The target, a bacterial virulence factor domain-containing protein, had this sequence: MAEYKILYWKDIPAQIKVFEGRRPISYPLPTIFQEEIDRIAMEQGILDSNKYLEYWHWTERAERNGTAAEVINALVKEFEEKFPNL

The starting binder was a nanobody, numbered here sequentially along its chain: QVQLVESGGGLVQAGGSLRLSCAASGSIFYILDSGWYRQAPGKQRELVATIFSYTSNGYADSVKGRFTISRDNAKNTVYLQMNSLKPEDTAVYYCRHIVLDDDGVKYYWGQGTQVTVSS

Structure prediction before any mutation:
Amino acid sequence: MAEYKILYWKDIPAQIKVFEGRRPISYPLPTIFQEEIDRIAMEQGILDSNKYLEYWHWTERAERNGTAAEVINALVKEFEEKFPNL
Amino acid sequence: QVQLVESGGGLVQAGGSLRLSCAASGSIFYILDSGWYRQAPGKQRELVATIFSYTSNGYADSVKGRFTISRDNAKNTVYLQMNSLKPEDTAVYYCRHIVLDDDGVKYYWGQGTQVTVSS
């Protein structure tokens, strides 16, 4: 059982943080997700860093069965399925 | 902790060139946005140049065609190439990074470097 939270820009995930024991594990998603964030920010004209920064947020902690590595792998797979078009 | 260290400032004659560097040290996953700002005596700090993420950049009208921002992600370093310098470019230049690190999105400022352009 591991707790986790997700860093989003709007509805696009960028980083997973998993809490297994005392020290959390931070895992940046594949760079294609950051590239998609950048594409949308450019399309919407949110190049002003104040506006861009306002959309970054962490979710509340959630729980999932498995080790930290298993939870990370499952989450990444689910995100890749949710965003199949690059 | 991330620390920003600026270098490359100094005294130069009008028409000359300088290259500013802003090296970031510490644990960084990704530089999301970097910028150079300047503040002349008695004036508000103004944006000079930005490099958003890895591909987009922007410039203040007063420096377009003369200044170029670039970055080297492997060195976590951002540069400002300043050509055709004018006395009105005299200011303290500050770098700013917005980074993704293990705590999420953070911003950092450097201490500033003086650029003085003489006639």

The site comprised target strands bearing Q15, K17, S26 and W56, a loop bearing P28, and helices bearing Q34, D38, A41, Y52 and L53. The nanobody's CDR1 lay against P28, Q34 and W56, its CDR2 against the surface around D38, and its CDR3 against the strands and L53. All structures and outcomes were computed, and binding was never measured. Each variant was compared with the reference, the best design up to that point.

The predicted outcome of D101→S with D103→L, both in CDR3, was essentially no change in target engagement. Serine kept the hydrogen bond to target Q15, which was made through the backbone. Leucine gave up a salt bridge and only grazed target K17, suggesting that this ion pair was dispensable, at least alongside S101. Neither mutation was kept.

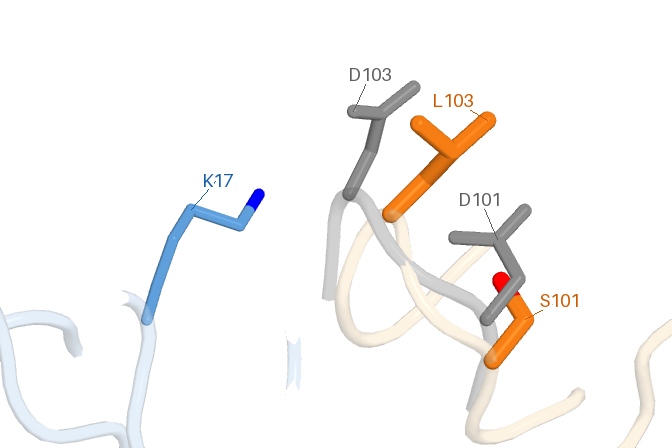
D101→S and D103→L are shown with target K17, with old side chains in gray, new ones in orange and target residues in blue. The close-ups each come from a single predicted structure, whose polar contacts are dashed; the text goes by what most predictions agree on, which may be fewer bonds.

When F29→L was introduced into CDR1, predicted binding weakened. The phenylalanine had rested against target Q15, S26 and P28, whereas the leucine variant could not be placed reliably. Aromatic rings stack well on proline, and leucine may have been a poor substitute for that flat face.

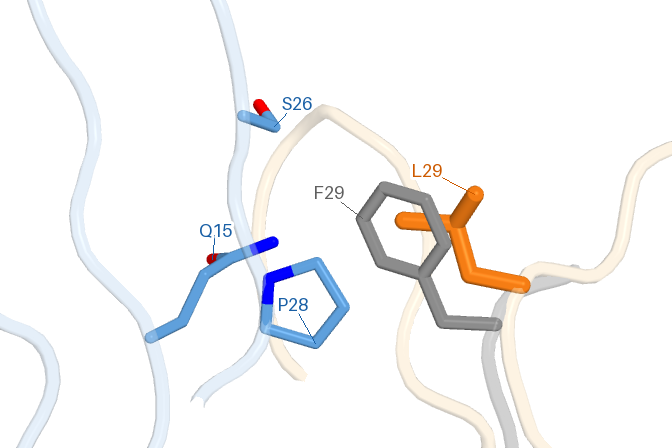
F29→L is shown with target Q15, S26 and P28.

Y54→A, in CDR2, merited attention because it improved predicted binding. Tyrosine had only brushed target D38, and alanine made no persistent contact, but nearby binder F52 now reached target M42. Removing a bulky, little-used ring may have let the loop settle. This variant became the reference.

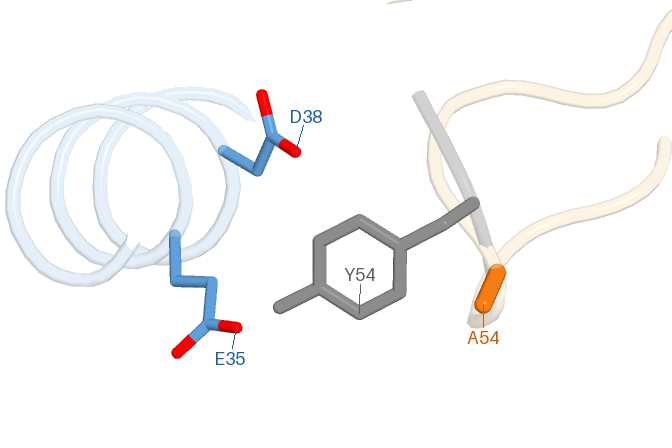
Y54→A is shown with target E35 and D38.

The computed result of F29→M was a large loss of engagement. The ring's contacts with target Q15, S26 and P28 gave way to an uncertain binding mode. Flexible methionine is also hydrophobic, so hydrophobicity alone seemed insufficient here.

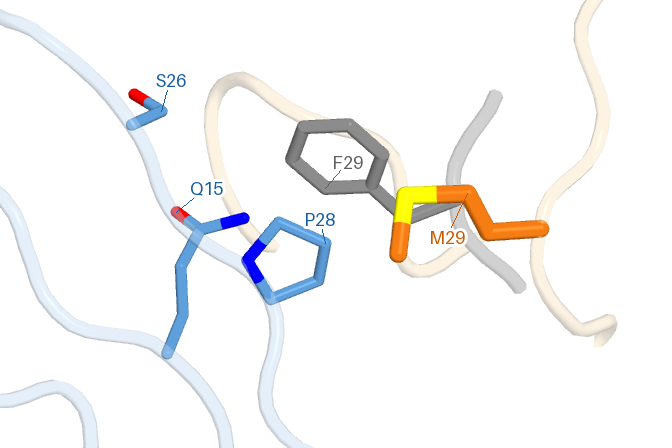
F29→M is shown with target Q15, S26 and P28.

With Y30→T in CDR1, modelled binding was weaker. In the reference, tyrosine lay against target Q34 and hydrogen-bonded to D38. Threonine also has a hydroxyl but was probably too short, retaining only a glancing contact with Q34.

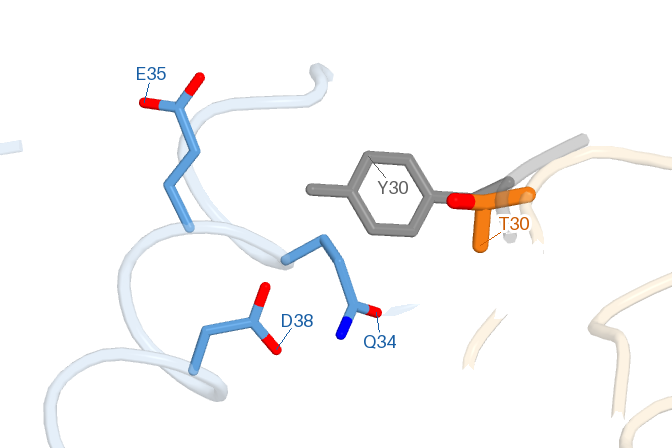
Y30→T is shown with target Q34, E35 and D38.

F29→V was of interest because it severely impaired predicted binding. Again no dependable arrangement of the complex emerged. A small, branched side chain presumably could not cover target Q15, S26 and P28 as the ring had.

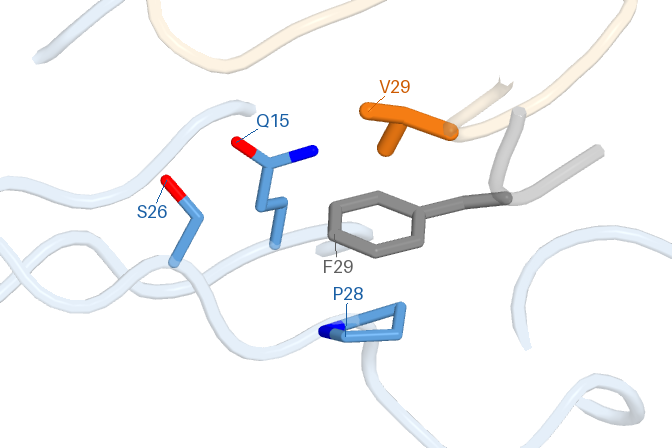
F29→V is shown with target Q15, S26 and P28, the variant overlaid on the earlier design's pose.

The predicted outcome of S53→Y, in CDR2, was a large improvement. Serine had touched and hydrogen-bonded to target D38. Tyrosine kept a hydrogen bond to D38, through the backbone, and spread across helical T31, Q34 and E35. Binder A54 gained contact with E35 and a backbone hydrogen bond to D38, while binder Y30 reached T31. The wider coverage of the helix apparently outweighed the loss of the Y30 bond to D38 and of binder F29's contact with Q15. The mutation was carried forward.

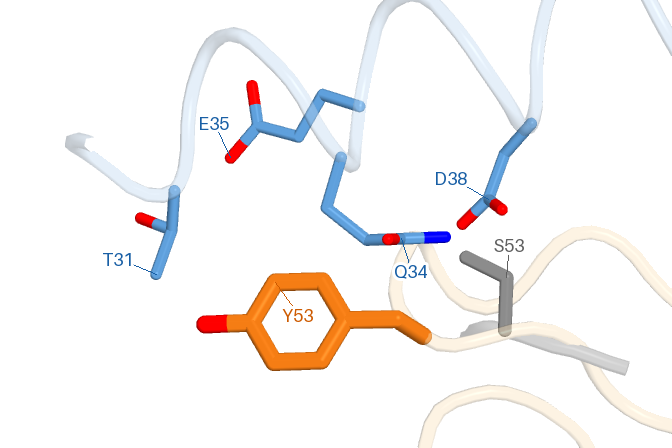
S53→Y is shown with target T31, Q34, E35 and D38.

When F29→L and Y53→T were introduced together, predicted binding fell sharply. The variant lacked both the ring against target S26 and P28 and the ring against the helix, and its placement was unreliable. F29→L had been unfavorable alone, so the threonine's share of the loss was unknown.

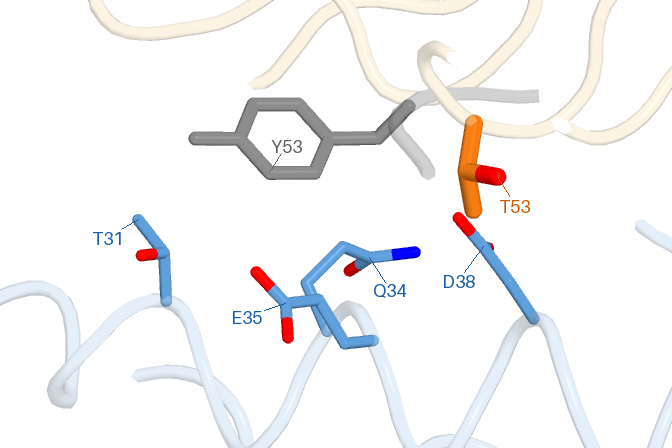
Y53→T is shown with target T31, Q34, E35 and D38, the variant overlaid on the earlier design's pose.

D102→N with G104→F, in CDR3, deserved notice because the pair greatly impaired modelled binding. Binder D102 had formed backbone hydrogen bonds to target K17 and S26, but asparagine scarcely reached K17. Glycine had skimmed target L7, Q15 and W58, and phenylalanine found no lasting partner. The nanobody shifted, and despite new contacts elsewhere its F29 left S26 and P28. Either mutation could have reshaped the loop, since glycine permits backbone angles that larger residues resist.

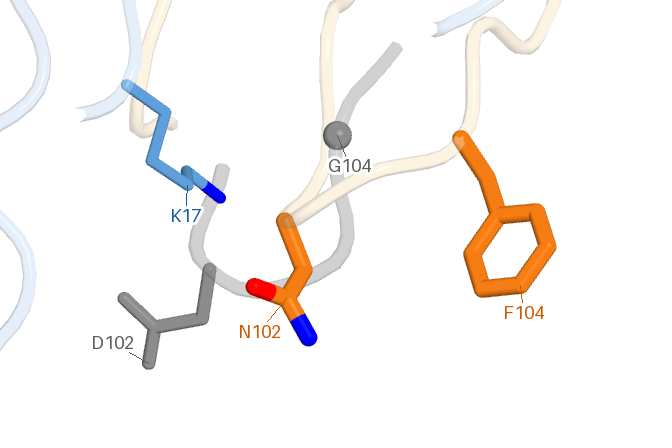
D102→N and G104→F are shown with target K17, the old binder overlaid on the new pose.

The computed effect of L32→V, in CDR1, was a loss of engagement. Leucine had bridged target Q34 and W56, whereas the shorter valine reached only W56. The nanobody moved, its Y30 trading target T31 for L7, Q15 and Q34, and its F29 leaving S26 and P28. Leucine's reach may have helped to hold the loop in register.

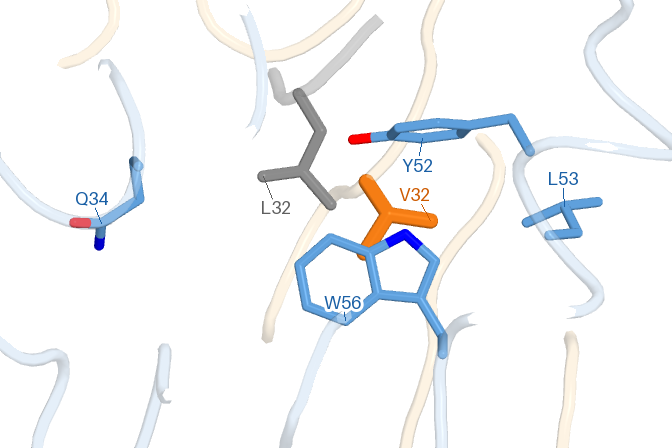
L32→V is shown with target Q34, Y52, L53 and W56.

When L100→F was made in CDR3, predicted binding weakened. Leucine had made only light contact with target L7, Q15 and P28, and phenylalanine pressed against these and A14. However, binder F52 lost target D38 and A41, binder F29 lost S26, and binder D33 came close to the like charge of D38. The local gain apparently came at the expense of fit elsewhere.

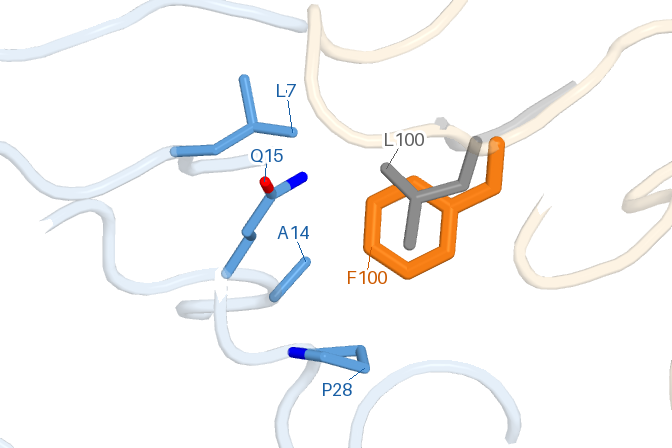
L100→F is shown with target L7, A14, Q15 and P28.

L100→K was notable because it greatly impaired predicted binding. Lysine lay against target Q15, which binder F29 also regained, but binder F52 lost D38, A41 and M42. Both replacements at position 100 thus loosened CDR2 from the helix, suggesting that the lightly engaged leucine suited the overall seating.

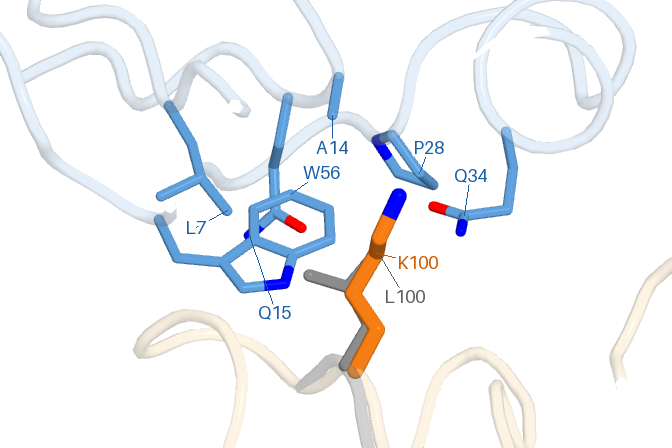
L100→K is shown with target L7, A14, Q15, P28, Q34 and W56.

The modelled outcome of F29→R was a loss. Arginine kept the contact with target P28 but not S26, and binder Y30 lost target Q34. Its planar guanidinium may have imitated the ring in part, but like the other non-aromatic replacements it fell short.

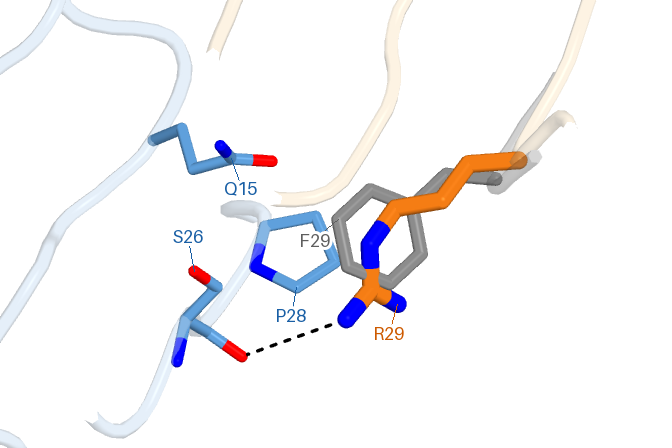
F29→R is shown with target Q15, S26 and P28.

When Y30→R and D33→L were introduced together in CDR1, predicted binding improved. Arginine kept tyrosine's contact with target T31, gave up Q34 and hydrogen-bonded to the backbone of target L29. Aspartate had hardly met target S49 and Y52, whereas leucine nestled against both and removed a negative charge from an acidic neighborhood. Binder Y37 and T50 gained hydrogen bonds to the target backbone at S49 and L47, respectively, and the L47 residues of the two chains met, although binder Y53 lost target E35. Neither mutation could be credited alone, and both entered the reference.

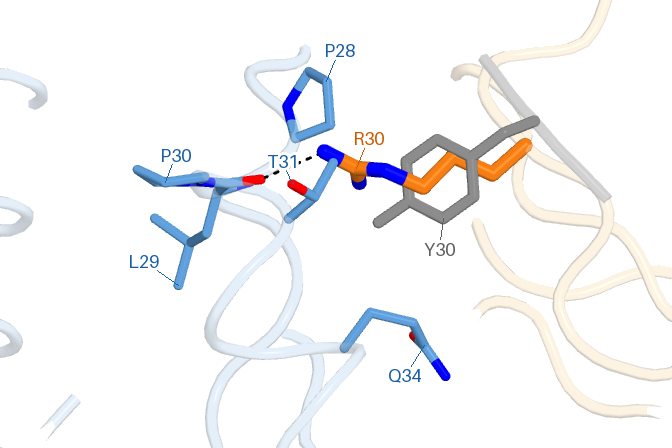
Y30→R is shown with target P28, L29, P30, T31 and Q34.

L32→I was worth examining because it left predicted binding about the same. Isoleucine matched leucine's contacts with target Q34, Y52 and W56, although binder R30 lost its hydrogen bond to the target L29 backbone. Given the valine result, size seemed to matter more than branching. The reference kept leucine.

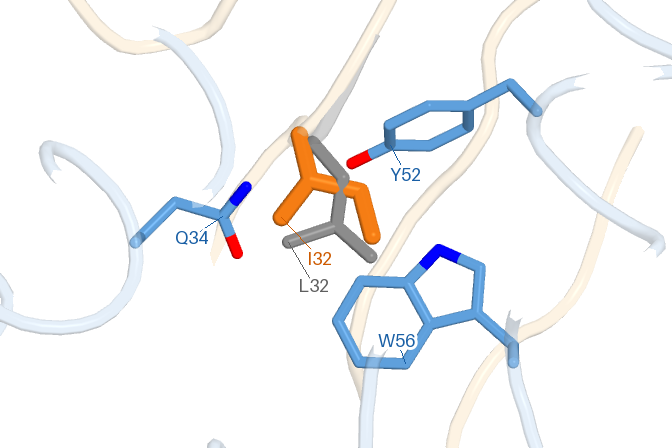
L32→I is shown with target Q34, Y52 and W56.

The predicted outcome of L32→Y with D103→Y was a large loss. Binder Y32 still contacted target Q34, Y52 and W56, while Y103 exchanged the salt bridge for fleeting contact with target K17 and W58. An earlier variant had tolerated losing that bridge, so the contacts did not explain the size of the decline, nor which mutation caused it.

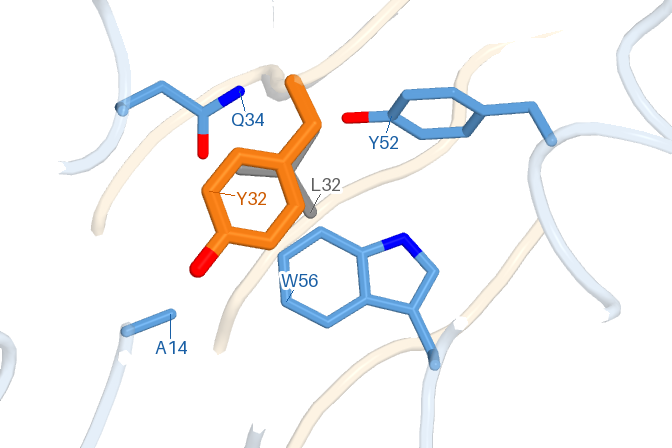
L32→Y is shown with target A14, Q34, Y52 and W56.

The best design overall carried Y30→R, D33→L, S53→Y and Y54→A. It had a confidently modelled interface and was predicted to bind far better than the starting nanobody: QVQLVESGGGLVQAGGSLRLSCAASGSIFRILLSGWYRQAPGKQRELVATIFYATSNGYADSVKGRFTISRDNAKNTVYLQMNSLKPEDTAVYYCRHIVLDDDGVKYYWGQGTQVTVSS

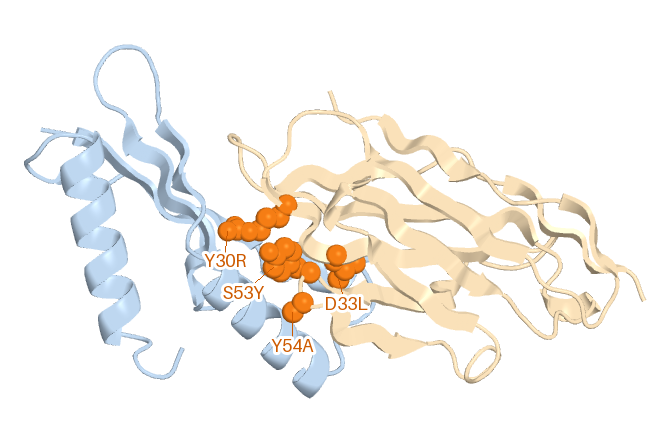
The final complex is shown with the target in pale blue, the binder in pale orange and side chains that differ from the start as orange spheres.

For this target, the predictions favored aromatic rings at binder position 29, over target S26 and P28, and at 53, along T31 and Q34, with a small residue at 54 and backbone hydrogen bonds from 53 and 54 to D38. They favored leucine or isoleucine at 32, against Q34, Y52 and W56, leucine at 100, and R30 with L33 as a pair. Binder F52, never varied, spanned target D38, A41, M42, L47 and Y52. CDR3 held Q15, K17 and S26 through backbone hydrogen bonds and covered L53 and W56 with hydrophobic side chains, while its salt bridge appeared optional. The predictions disfavored non-aromatic residues at 29, threonine at 30, valine at 32, phenylalanine or lysine at 100, and the pairs N102 with F104 and Y32 with Y103. Added local contact was to be avoided when it drew F29 or F52 away from the target.